A binder for this site on bacterial L-rhamnose mutarotase has to cover exposed leucines and prolines without stranding the polar groups among them. The surface is largely loop, bordered by strand and helix, and every polar atom taken out of water needs a new partner.

The target sequence is: MKQAFVMQLKPGCEAQYRQRHDEIWPDLVVLLKDYGIADYHIYLQPQTLQLFAHCSVPDNFDGAALKQEAVMQRWWHSMSPLMATLPGSHEPLSIPLQPMFCLE

The starting antibody Fv is: VH: EVQLVESGGGLVRPGRSLRLSCTVSGFTFSDYLMSWVRQAPGKGLEWISFIQSKAYGETKEYAASVKGRFTISRDDSKNIAYLQMNSLKTEDTAVYYCTRYEFILGGSELYTIEEVWGQGTTVTVSS VL: DIQMTQSPSSLSASVGDRVTITCRTSQDIYTWLAWYQQKPGKAPKLLIFDASILNTGVPSRFSGSGSGTVFTLTISSLQPEDFAAYYCQQSYSSTLTFGQGTRLEIK

Predicted starting complex, target first:
């Protein structure tokens, strides 16, 4: 099952955002793979600083449980100074994208 | 256009309860964070509470001055936020504003915040 | 709660002046700082979010700067409609505290 969403990077944070992902925590990688997340890609639009992401998740994917994992929470807290969040939240603000076309 | 209308203010004796409503009108697709902010006569702004959208688990937070006495809630089917105020004190006397926070992507700027405030409703707590 | 201290608490200035208001925080809030303007009898209006990003429709004479624990709001050339109260607010913690406010009055 495909998921896609858009997030917002703060001005001046492009290089640090890239570096943090180049240095992604091994525990976070294990966690994401344990939840079945695959083909996870993030793209930057450099004029708007929007981050477009997509991934594959299993049919039984429990996103609510993933959000409560301590490693996920710590990662989001560490990344939140670089990205837009809602007030009082450290989870990146993300807007789900609707699928419009799939070429098989 | 999004509009917020507070109601339910009034004069009340200490120790009593009051329920404020914030009705949101207009058309919008977005996450909503709803908040209450108050301003005592001649004083500054004091944040009271927020409630996150369902997408963010409807998490609720309260200022220390009201925690345990006030309860925020929302009814998304009616576009109403509520503030239940119990055990009211004279220091709760203020104009109470509700606000709606919306993050907007893809505008002519990089991104924007649309924050809408109501006109306020007055709560007076006196014996 | 994160304490937010504004300075000055009030000031008098003339049309055309450059005005700077400072907000100091009791702990590092990175850039999670907003500035609000409030005119008498009106609800507050968001001017700046994320320390330095100007909100839609806000005149370019307003600017914000700072990170960490010290933040400034600057009005480069004061206009008659700018005489108001100004508040900083942090959104780093789950309790969204305001500064005590700064009253900007006509000289």
């Amino acid at each position: 099952m495909k998921q896609a969403f858009v997030m917002q990077l703060k001005p001046g944070c492009e290089a640090q955002y890239r570096q943090r992902h180049d240095e992604i925590w091994p525990d976070l990688v294990v966690l994401l793979k344990d939840y079945g997340i695959a083909d996870y890609h993030i793209y930057l639009q450099p004029q708007t600083l929007q981050l477009f992401a997509h991934c594959s998740v299993p049919d039984n994917f429990d996103g609510a449980a993933l959000k409560q994992e301590a490693v996920m929470q710590r990662w989001w807290h560490s990344m939140s100074p670089l990205m837009a969040t809602l007030p009082g939240s450290h989870e990146p603000l993300s807007i789900p994208l609707q699928p419009m076309f799939c070429l098989e | 256009e999004v509009q917020l209308v507070e109601s339910g203010g009034g004069l009340v004796r200490p120790g009593r309860s009051l329920r404020l409503s914030c009705t949101v009108s207009g058309f919008t697709f977005s996450d909503y964070l709803m908040s209450w902010v108050r301003q005592a006569p001649g004083k500054g702004l004091e944040w009271i509470s927020f409630i996150q959208s369902k997408a963010y688990g409807e998490t609720k937070e309260y200022a220390a001055s009201v925690k345990g006495r006030f309860t925020i809630s929302r009814d998304d089917s009616k576009n109403i936020a509520y503030l239940q105020m119990n055990s009211l004190k004279t220091e709760d006397t203020a104009v109470y504003y509700c606000t709606r926070y919306e993050f907007i992507l893809g505008g002519s700027e990089l991104y924007t915040i649309e924050e809408v405030w109501g006109q306020g409703t007055t709560v007076t707590v006196s014996s | 709660d994160i304490q937010m201290t504004q300075s000055p608490s009030s000031l008098s200035a003339s049309v055309g002046d450059r005005v700077t208001i400072t907000c100091r925080t009791s702990q590092d809030i990175y850039t999670w700082l907003a500035w609000y303007q409030q005119k008498p009898g009106k609800a507050p209006k968001l001017l700046i979010f994320d320390a330095s990003i100007l909100n839609t429709g806000v005149p370019s004479r307003f600017s914000g700067s700072g990170s960490g624990t010290v933040f400034t709001l600057t009005i480069s050339s004061l206009q008659p409609e700018d005489f108001a109260a100004y508040y900083c607010q942090q959104s780093y913690s789950s309790t969204l505290t305001f500064g005590q406010g700064t009253r900007l009055e006509i000289k």

All structures and binding effects described here are computed, not measured. H: and L: mark the antibody's heavy and light chains, each numbered sequentially, and residues without a prefix belong to the target. Each step is made on the current lead, initially the starting Fv, and compared with it.

The first replacement is H:L110M, in CDR-H3, where the leucine rests against P11, T48 and L49. Predicted binding is reduced, and the variant has no reliable placement on the target. Methionine is similarly hydrophobic but more flexible, so it may fill this patch less firmly.

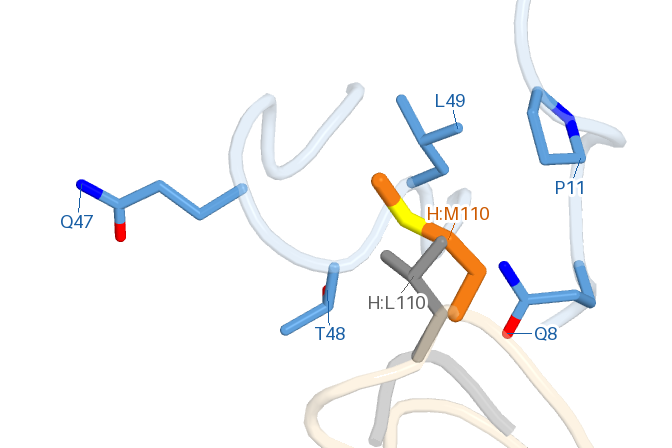
H:L110M near Q8, P11, Q47, T48 and L49, with the old side chain gray, the new one orange and target residues blue. Each close-up shows one of several predicted models, with close polar atoms joined by dashes; only those that persist from model to model count as bonds in the text.

The next step combines H:L33W, H:F103I, H:L105M and L:Y92N. H:L33 only grazes P87, whereas H:F103 lies on Q8, A84 and L93, and H:L105 on V6, Q8 and I95. L:Y92 packs against H90 and hydrogen-bonds to it through its backbone. The result is a large predicted loss, with no dependable pose. Removing aromatic rings from both chains could be costly, but the replacements cannot be judged separately.

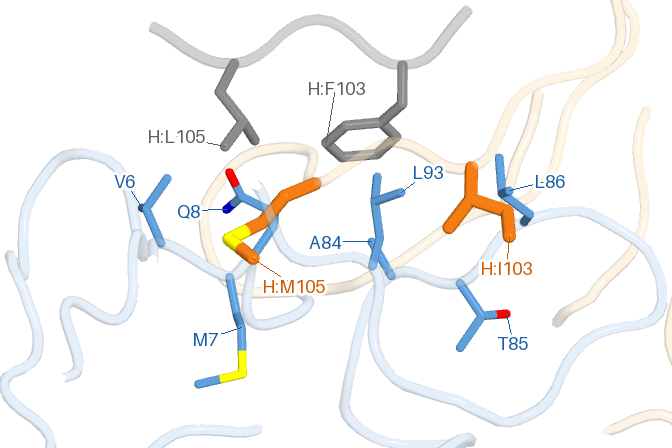
H:F103I and H:L105M overlaid on the lead's pose, with V6, Q8, A84 and L93.

H:G57P in CDR-H2 and H:I104T in CDR-H3 both replace residues that make no lasting contact with the target. The pair scores below the lead and cannot be placed with confidence. Contacts do not explain this, though proline's restricted backbone or the loss of isoleucine's hydrophobic bulk might alter a loop.

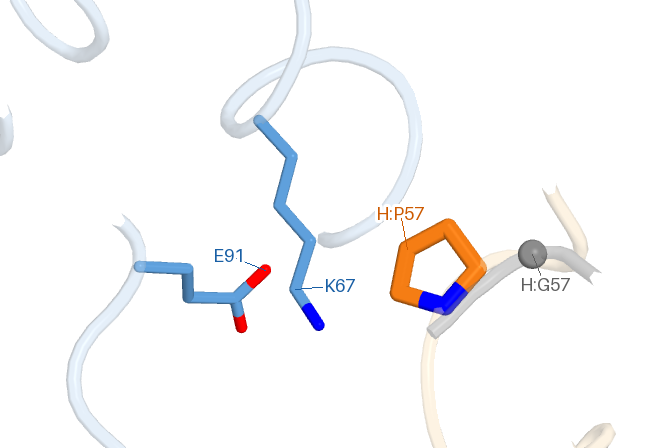
H:G57P with the target's K67 and E91.

H:Y56D replaces the ring lying on L86, and its companion H:L110A shortens the side chain on P11, T48 and L49. The modelled interaction gets much weaker, and the binding geometry is uncertain. Both plausibly give up hydrophobic cover, and a carboxylate is a poor neighbor for leucine, but their shares are unknown.

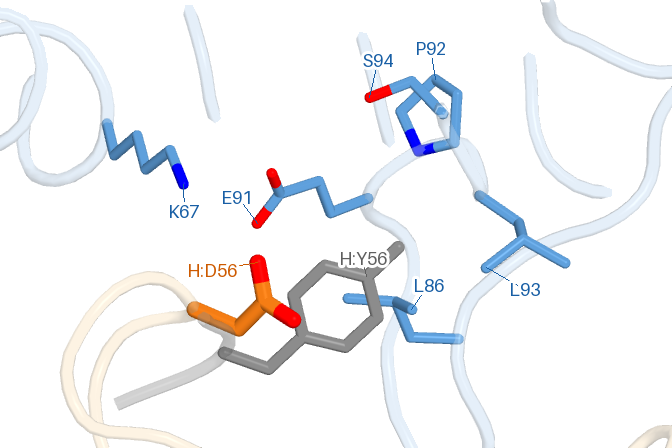
H:Y56D with L86 and nearby L93 and S94.

H:F103Y adds a hydroxyl to the ring that meets Q8, A84 and L93. This is predicted to be damaging, and no convincing pose emerges. The hydroxyl may lack room, or a hydrogen-bond partner, beside the alanine and leucine.

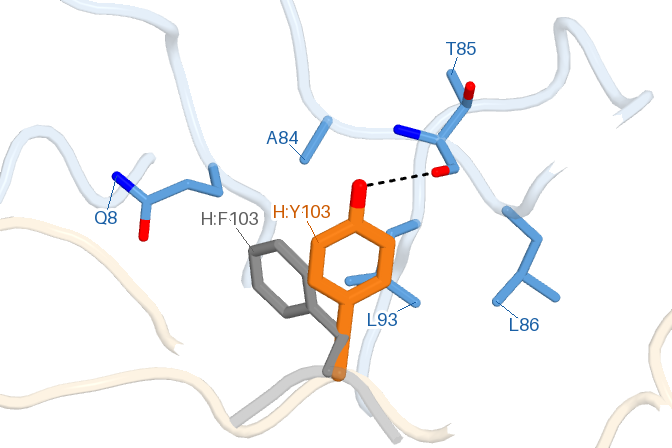
H:F103Y with Q8, A84, T85, L86 and L93.

H:Y101N comes together with L:Y92D, L:S93G and L:S94D in CDR-L3. H:Y101 covers L86 and P87, L:Y92 engages H90, and the serines just brush G88. Predicted binding is sharply reduced, leaving the complex poorly defined. Lost ring packing, added negative charge and a looser backbone could each contribute.

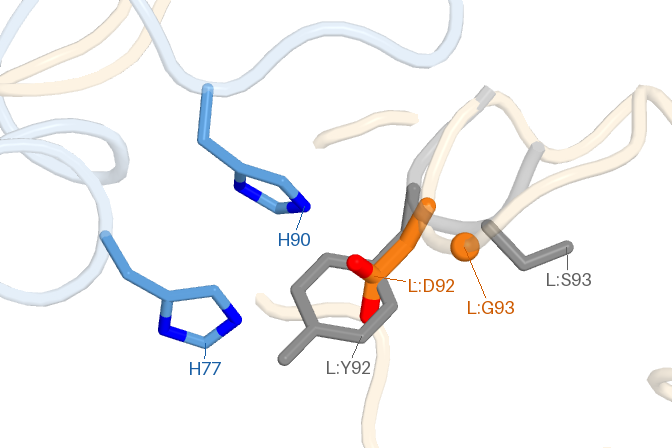
L:Y92D and L:S93G overlaid on the lead's pose, with H77 and H90.

H:G106R puts a long cationic side chain into CDR-H3, where glycine makes only glancing contact with Q50. The variant scores far below the lead and has no trustworthy pose. Either the bulk or the charge might be responsible.

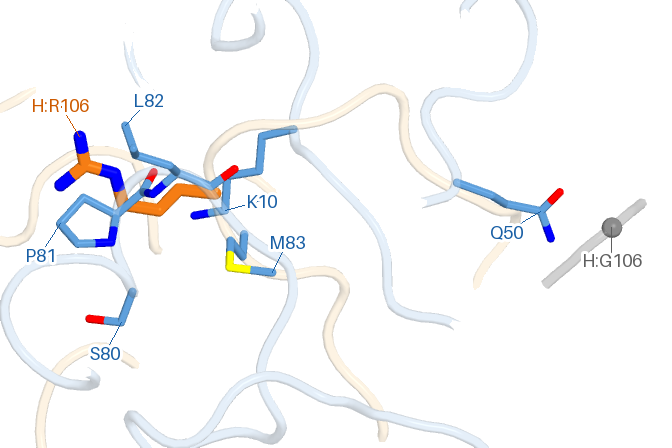
H:G106R overlaid on the lead's pose, with K10, Q50 and S80 through M83.

H:G106Q gives the same position beside Q50 a neutral amide. It too brings a large predicted loss and an unresolved placement. Charge alone therefore cannot account for both results. More likely, the loop needs glycine's small size or its access to unusual backbone angles.

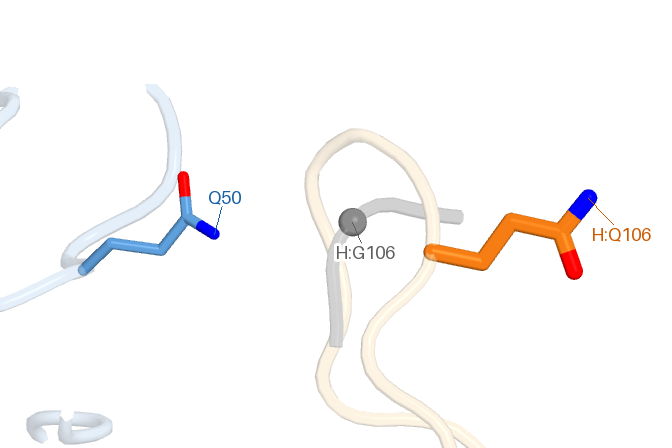
H:G106Q with the target's Q50.

H:Y111F removes the hydroxyl from a CDR-H3 ring that packs against Q8. The modelled interaction becomes much weaker, with no settled pose. The starting contacts do not explain so large an effect, although the hydroxyl could have a polar role at the interface or within the antibody.

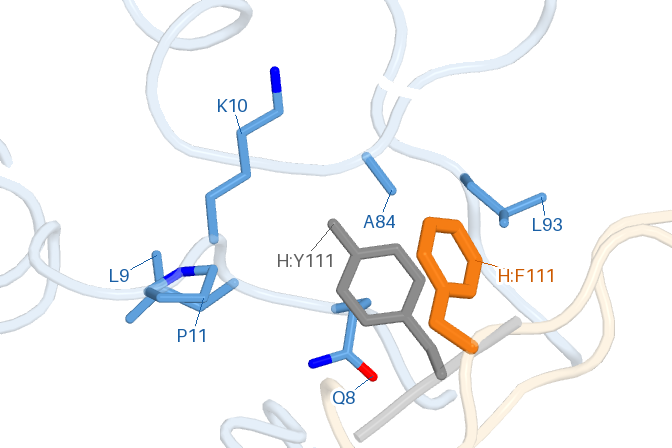
H:Y111F with Q8 through P11, A84 and L93.

H:L105S exchanges the leucine on V6, Q8 and I95 for a small polar residue. This is predicted to be severely damaging, and the Fv finds no clear position. Serine probably cannot cover the valine and isoleucine, which offer it no side-chain hydrogen bonds in return.

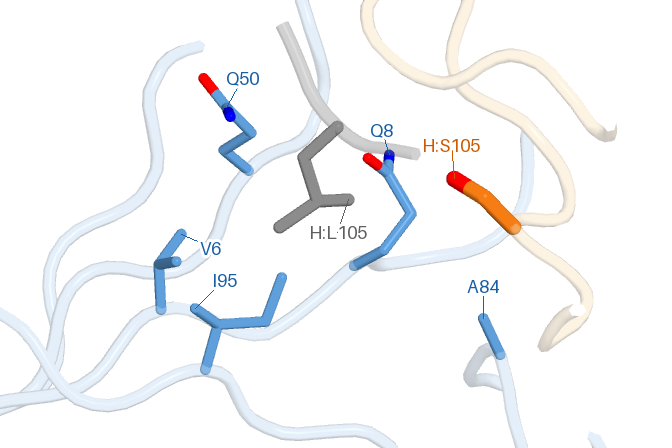
H:L105S overlaid on the lead's pose, with V6, Q8 and I95.

H:F50S takes a ring out of CDR-H2 that is only marginally in touch with P87. Predicted binding is reduced, and the pose is in doubt. So light a contact hardly explains the loss; the ring may also support the neighboring loops.

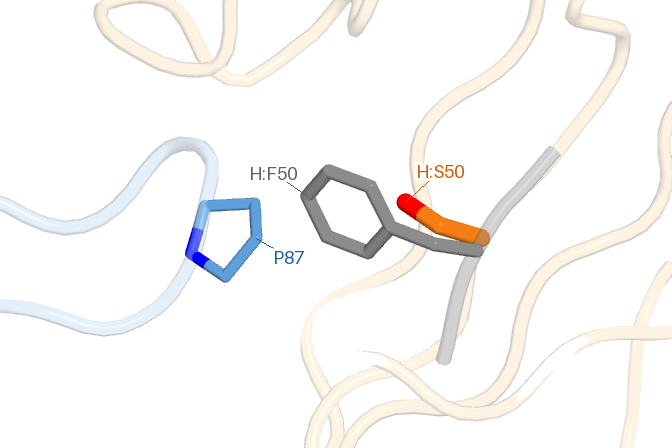
H:F50S overlaid on the lead's pose, with P87.

L:L96Q introduces an amide where a CDR-L3 leucine sits against P87. It scores well below the lead, again without a credible pose. Proline's ring is nonpolar and its backbone nitrogen cannot donate a hydrogen bond, so glutamine is probably a poor match.

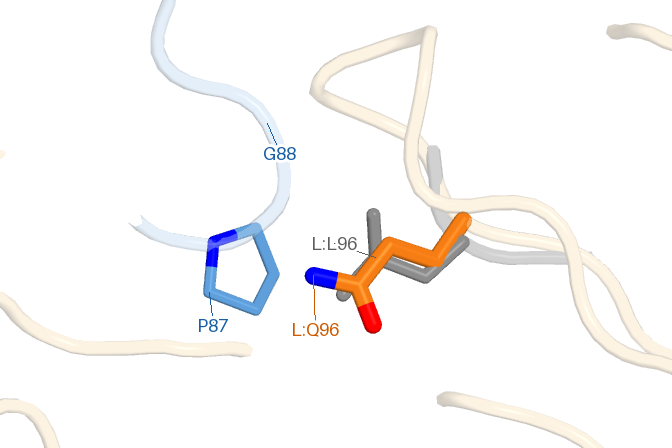
L:L96Q overlaid on the lead's pose, with P87 and G88.

H:Y56H and H:L110Y are combined with L:T31D and L:W32R in CDR-L1. The old heavy-chain residues cover L86 and the patch of P11, T48 and L49, respectively. L:T31 hydrogen-bonds to K10, and L:W32 lies against S80 and H90. Predicted binding is improved, and this variant becomes the current lead.

H:H56 stays on L86 and adds a hydrogen bond to the S94 backbone, while H:Y110 keeps the leucine's partners and also reaches Q8. L:D31 forms a salt bridge with K10. L:R32 hydrogen-bonds to the backbones of S80 and M83, and both packs on and hydrogen-bonds to T85. There are costs: the arginine brings positive charge near K10, L:D50 stops packing against that lysine, and L:Y92 loses its backbone bond to H90. The new polar partnerships plausibly outweigh these, with the aspartate perhaps tempering the repulsion, but no single replacement can take the credit.

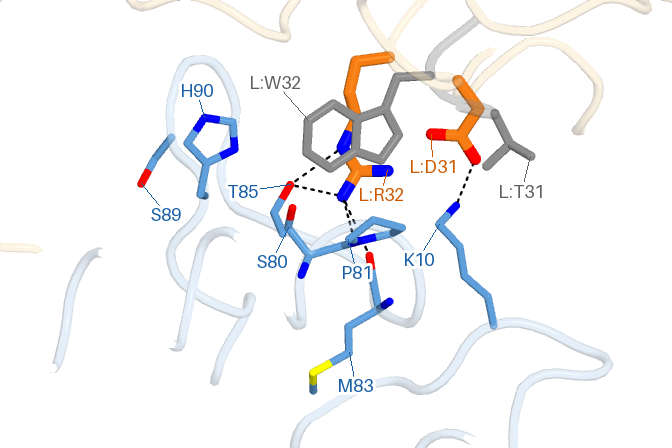
L:W32R and L:T31D with K10, S80, M83, T85 and H90.

L:N55A changes a CDR-L2 residue with no persistent target contact. It is paired with L:Y92F, at a tyrosine that now hydrogen-bonds to H77 and packs on H90. The outcome is a predicted gain, and both are carried forward. L:F92 remains on H90 without the bond to H77, L:A55 still makes no steady contact, and H:F50 now packs against G88. The hydroxyl thus seems dispensable and the interface may settle differently, though either replacement could drive the gain.

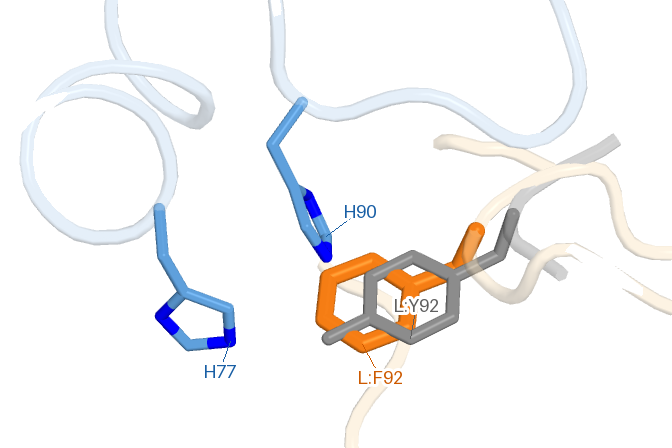
L:Y92F with H77 and H90.

L:Y30L swaps the CDR-L1 ring on P81 for an aliphatic side chain. The modelled interaction gets weaker, so the lead keeps its tyrosine. Leucine still reaches P81, but the contact between H:F50 and G88 disappears. A flat aromatic face probably suits proline better and may help hold the Fv's orientation.

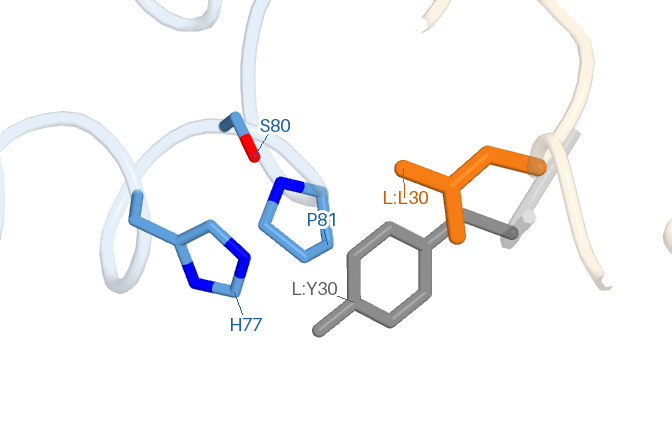
L:Y30L with H77, S80 and P81.

H:Y110M, H:Y111K, L:R32G and L:S94W are introduced together. H:Y110 covers P11, T48 and L49, and H:Y111 by now packs on Q8 and A84 and hydrogen-bonds to K10. L:R32 bonds to S80, M83 and T85, while L:S94 skims G88. A large predicted loss follows, with no reliable pose. Glycine cannot supply the arginine's hydrogen bonds, and lysine could repel K10, although neither effect is isolated here.

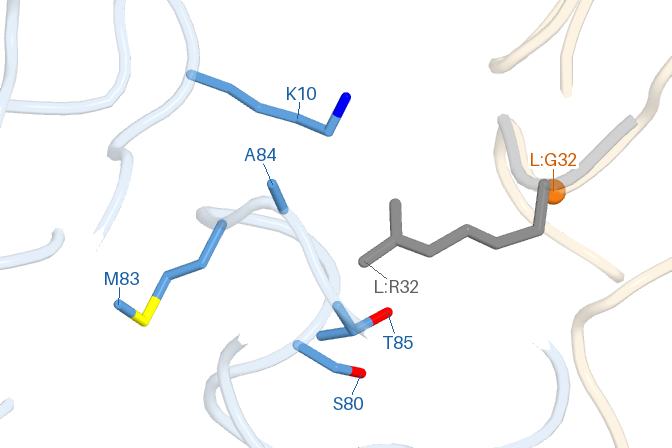
L:R32G overlaid on the lead's pose, with K10, S80, M83, A84 and T85.

L:F92W enlarges the ring that rests on H90. This is predicted to be advantageous and gives a new lead. The tryptophan spreads over H77, S80, P81 and H90, the backbone hydrogen bond to H90 returns, and H:Y101 regains its packing on L86. The broader indole probably bridges the helix and the adjacent loop in a way that phenylalanine cannot.

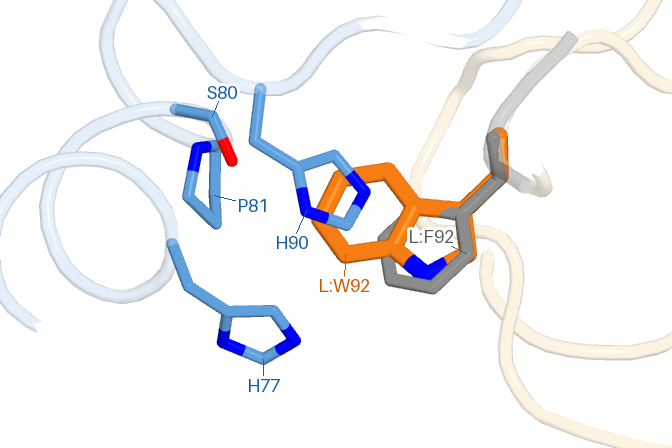
L:F92W with H77, S80, P81 and H90.

That variant is the best design of the run. It carries H:Y56H, H:L110Y, L:T31D, L:W32R, L:N55A and, by way of phenylalanine, L:Y92W. Its predicted binding is greatly improved over the start, and its interface is modelled with confidence.

Its sequence is: VH: EVQLVESGGGLVRPGRSLRLSCTVSGFTFSDYLMSWVRQAPGKGLEWISFIQSKAHGETKEYAASVKGRFTISRDDSKNIAYLQMNSLKTEDTAVYYCTRYEFILGGSEYYTIEEVWGQGTTVTVSS VL: DIQMTQSPSSLSASVGDRVTITCRTSQDIYDRLAWYQQKPGKAPKLLIFDASILATGVPSRFSGSGSGTVFTLTISSLQPEDFAAYYCQQSWSSTLTFGQGTRLEIK

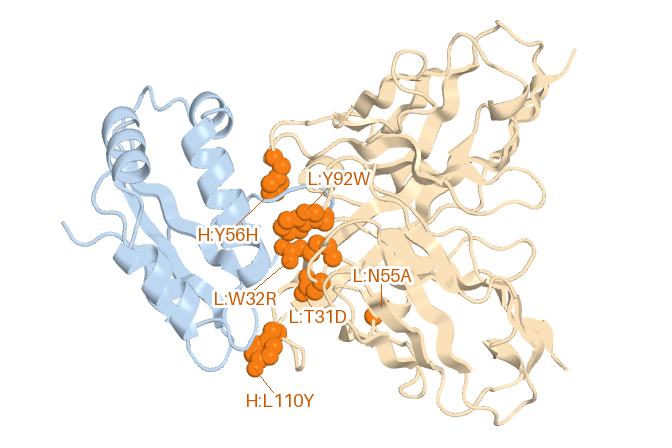
The final complex, with the target pale blue, the binder pale orange and side chains that differ from the start as orange spheres.

The predictions favor a binder that covers this target's nonpolar patches with well-fitted side chains: leucine at H:105 on V6 and I95, phenylalanine at H:103 on A84 and L93, tyrosine at L:30 on P81, and a broad indole at L:92 between the helix and H90. The loop from L86 to G88 is held by H:F50, H:H56, H:Y101 and L:S91, with leucine preferred to glutamine at L:96. Tyrosine at H:110 suits P11, T48 and L49, though its support comes from a combined step.

Among the polar groups, the favored arrangement offers K10 the carboxylates of L:D31 and L:D50 and a hydrogen bond from H:Y111, while L:R32 serves T85 and the backbones of S80 and M83. The aspartate at L:31 and the arginine likewise have support only in combination. The predictions argue against polar substitutes at H:50, H:103, H:105 and L:96, methionine at H:110, removal of the H:Y111 hydroxyl, and long side chains in place of H:G106.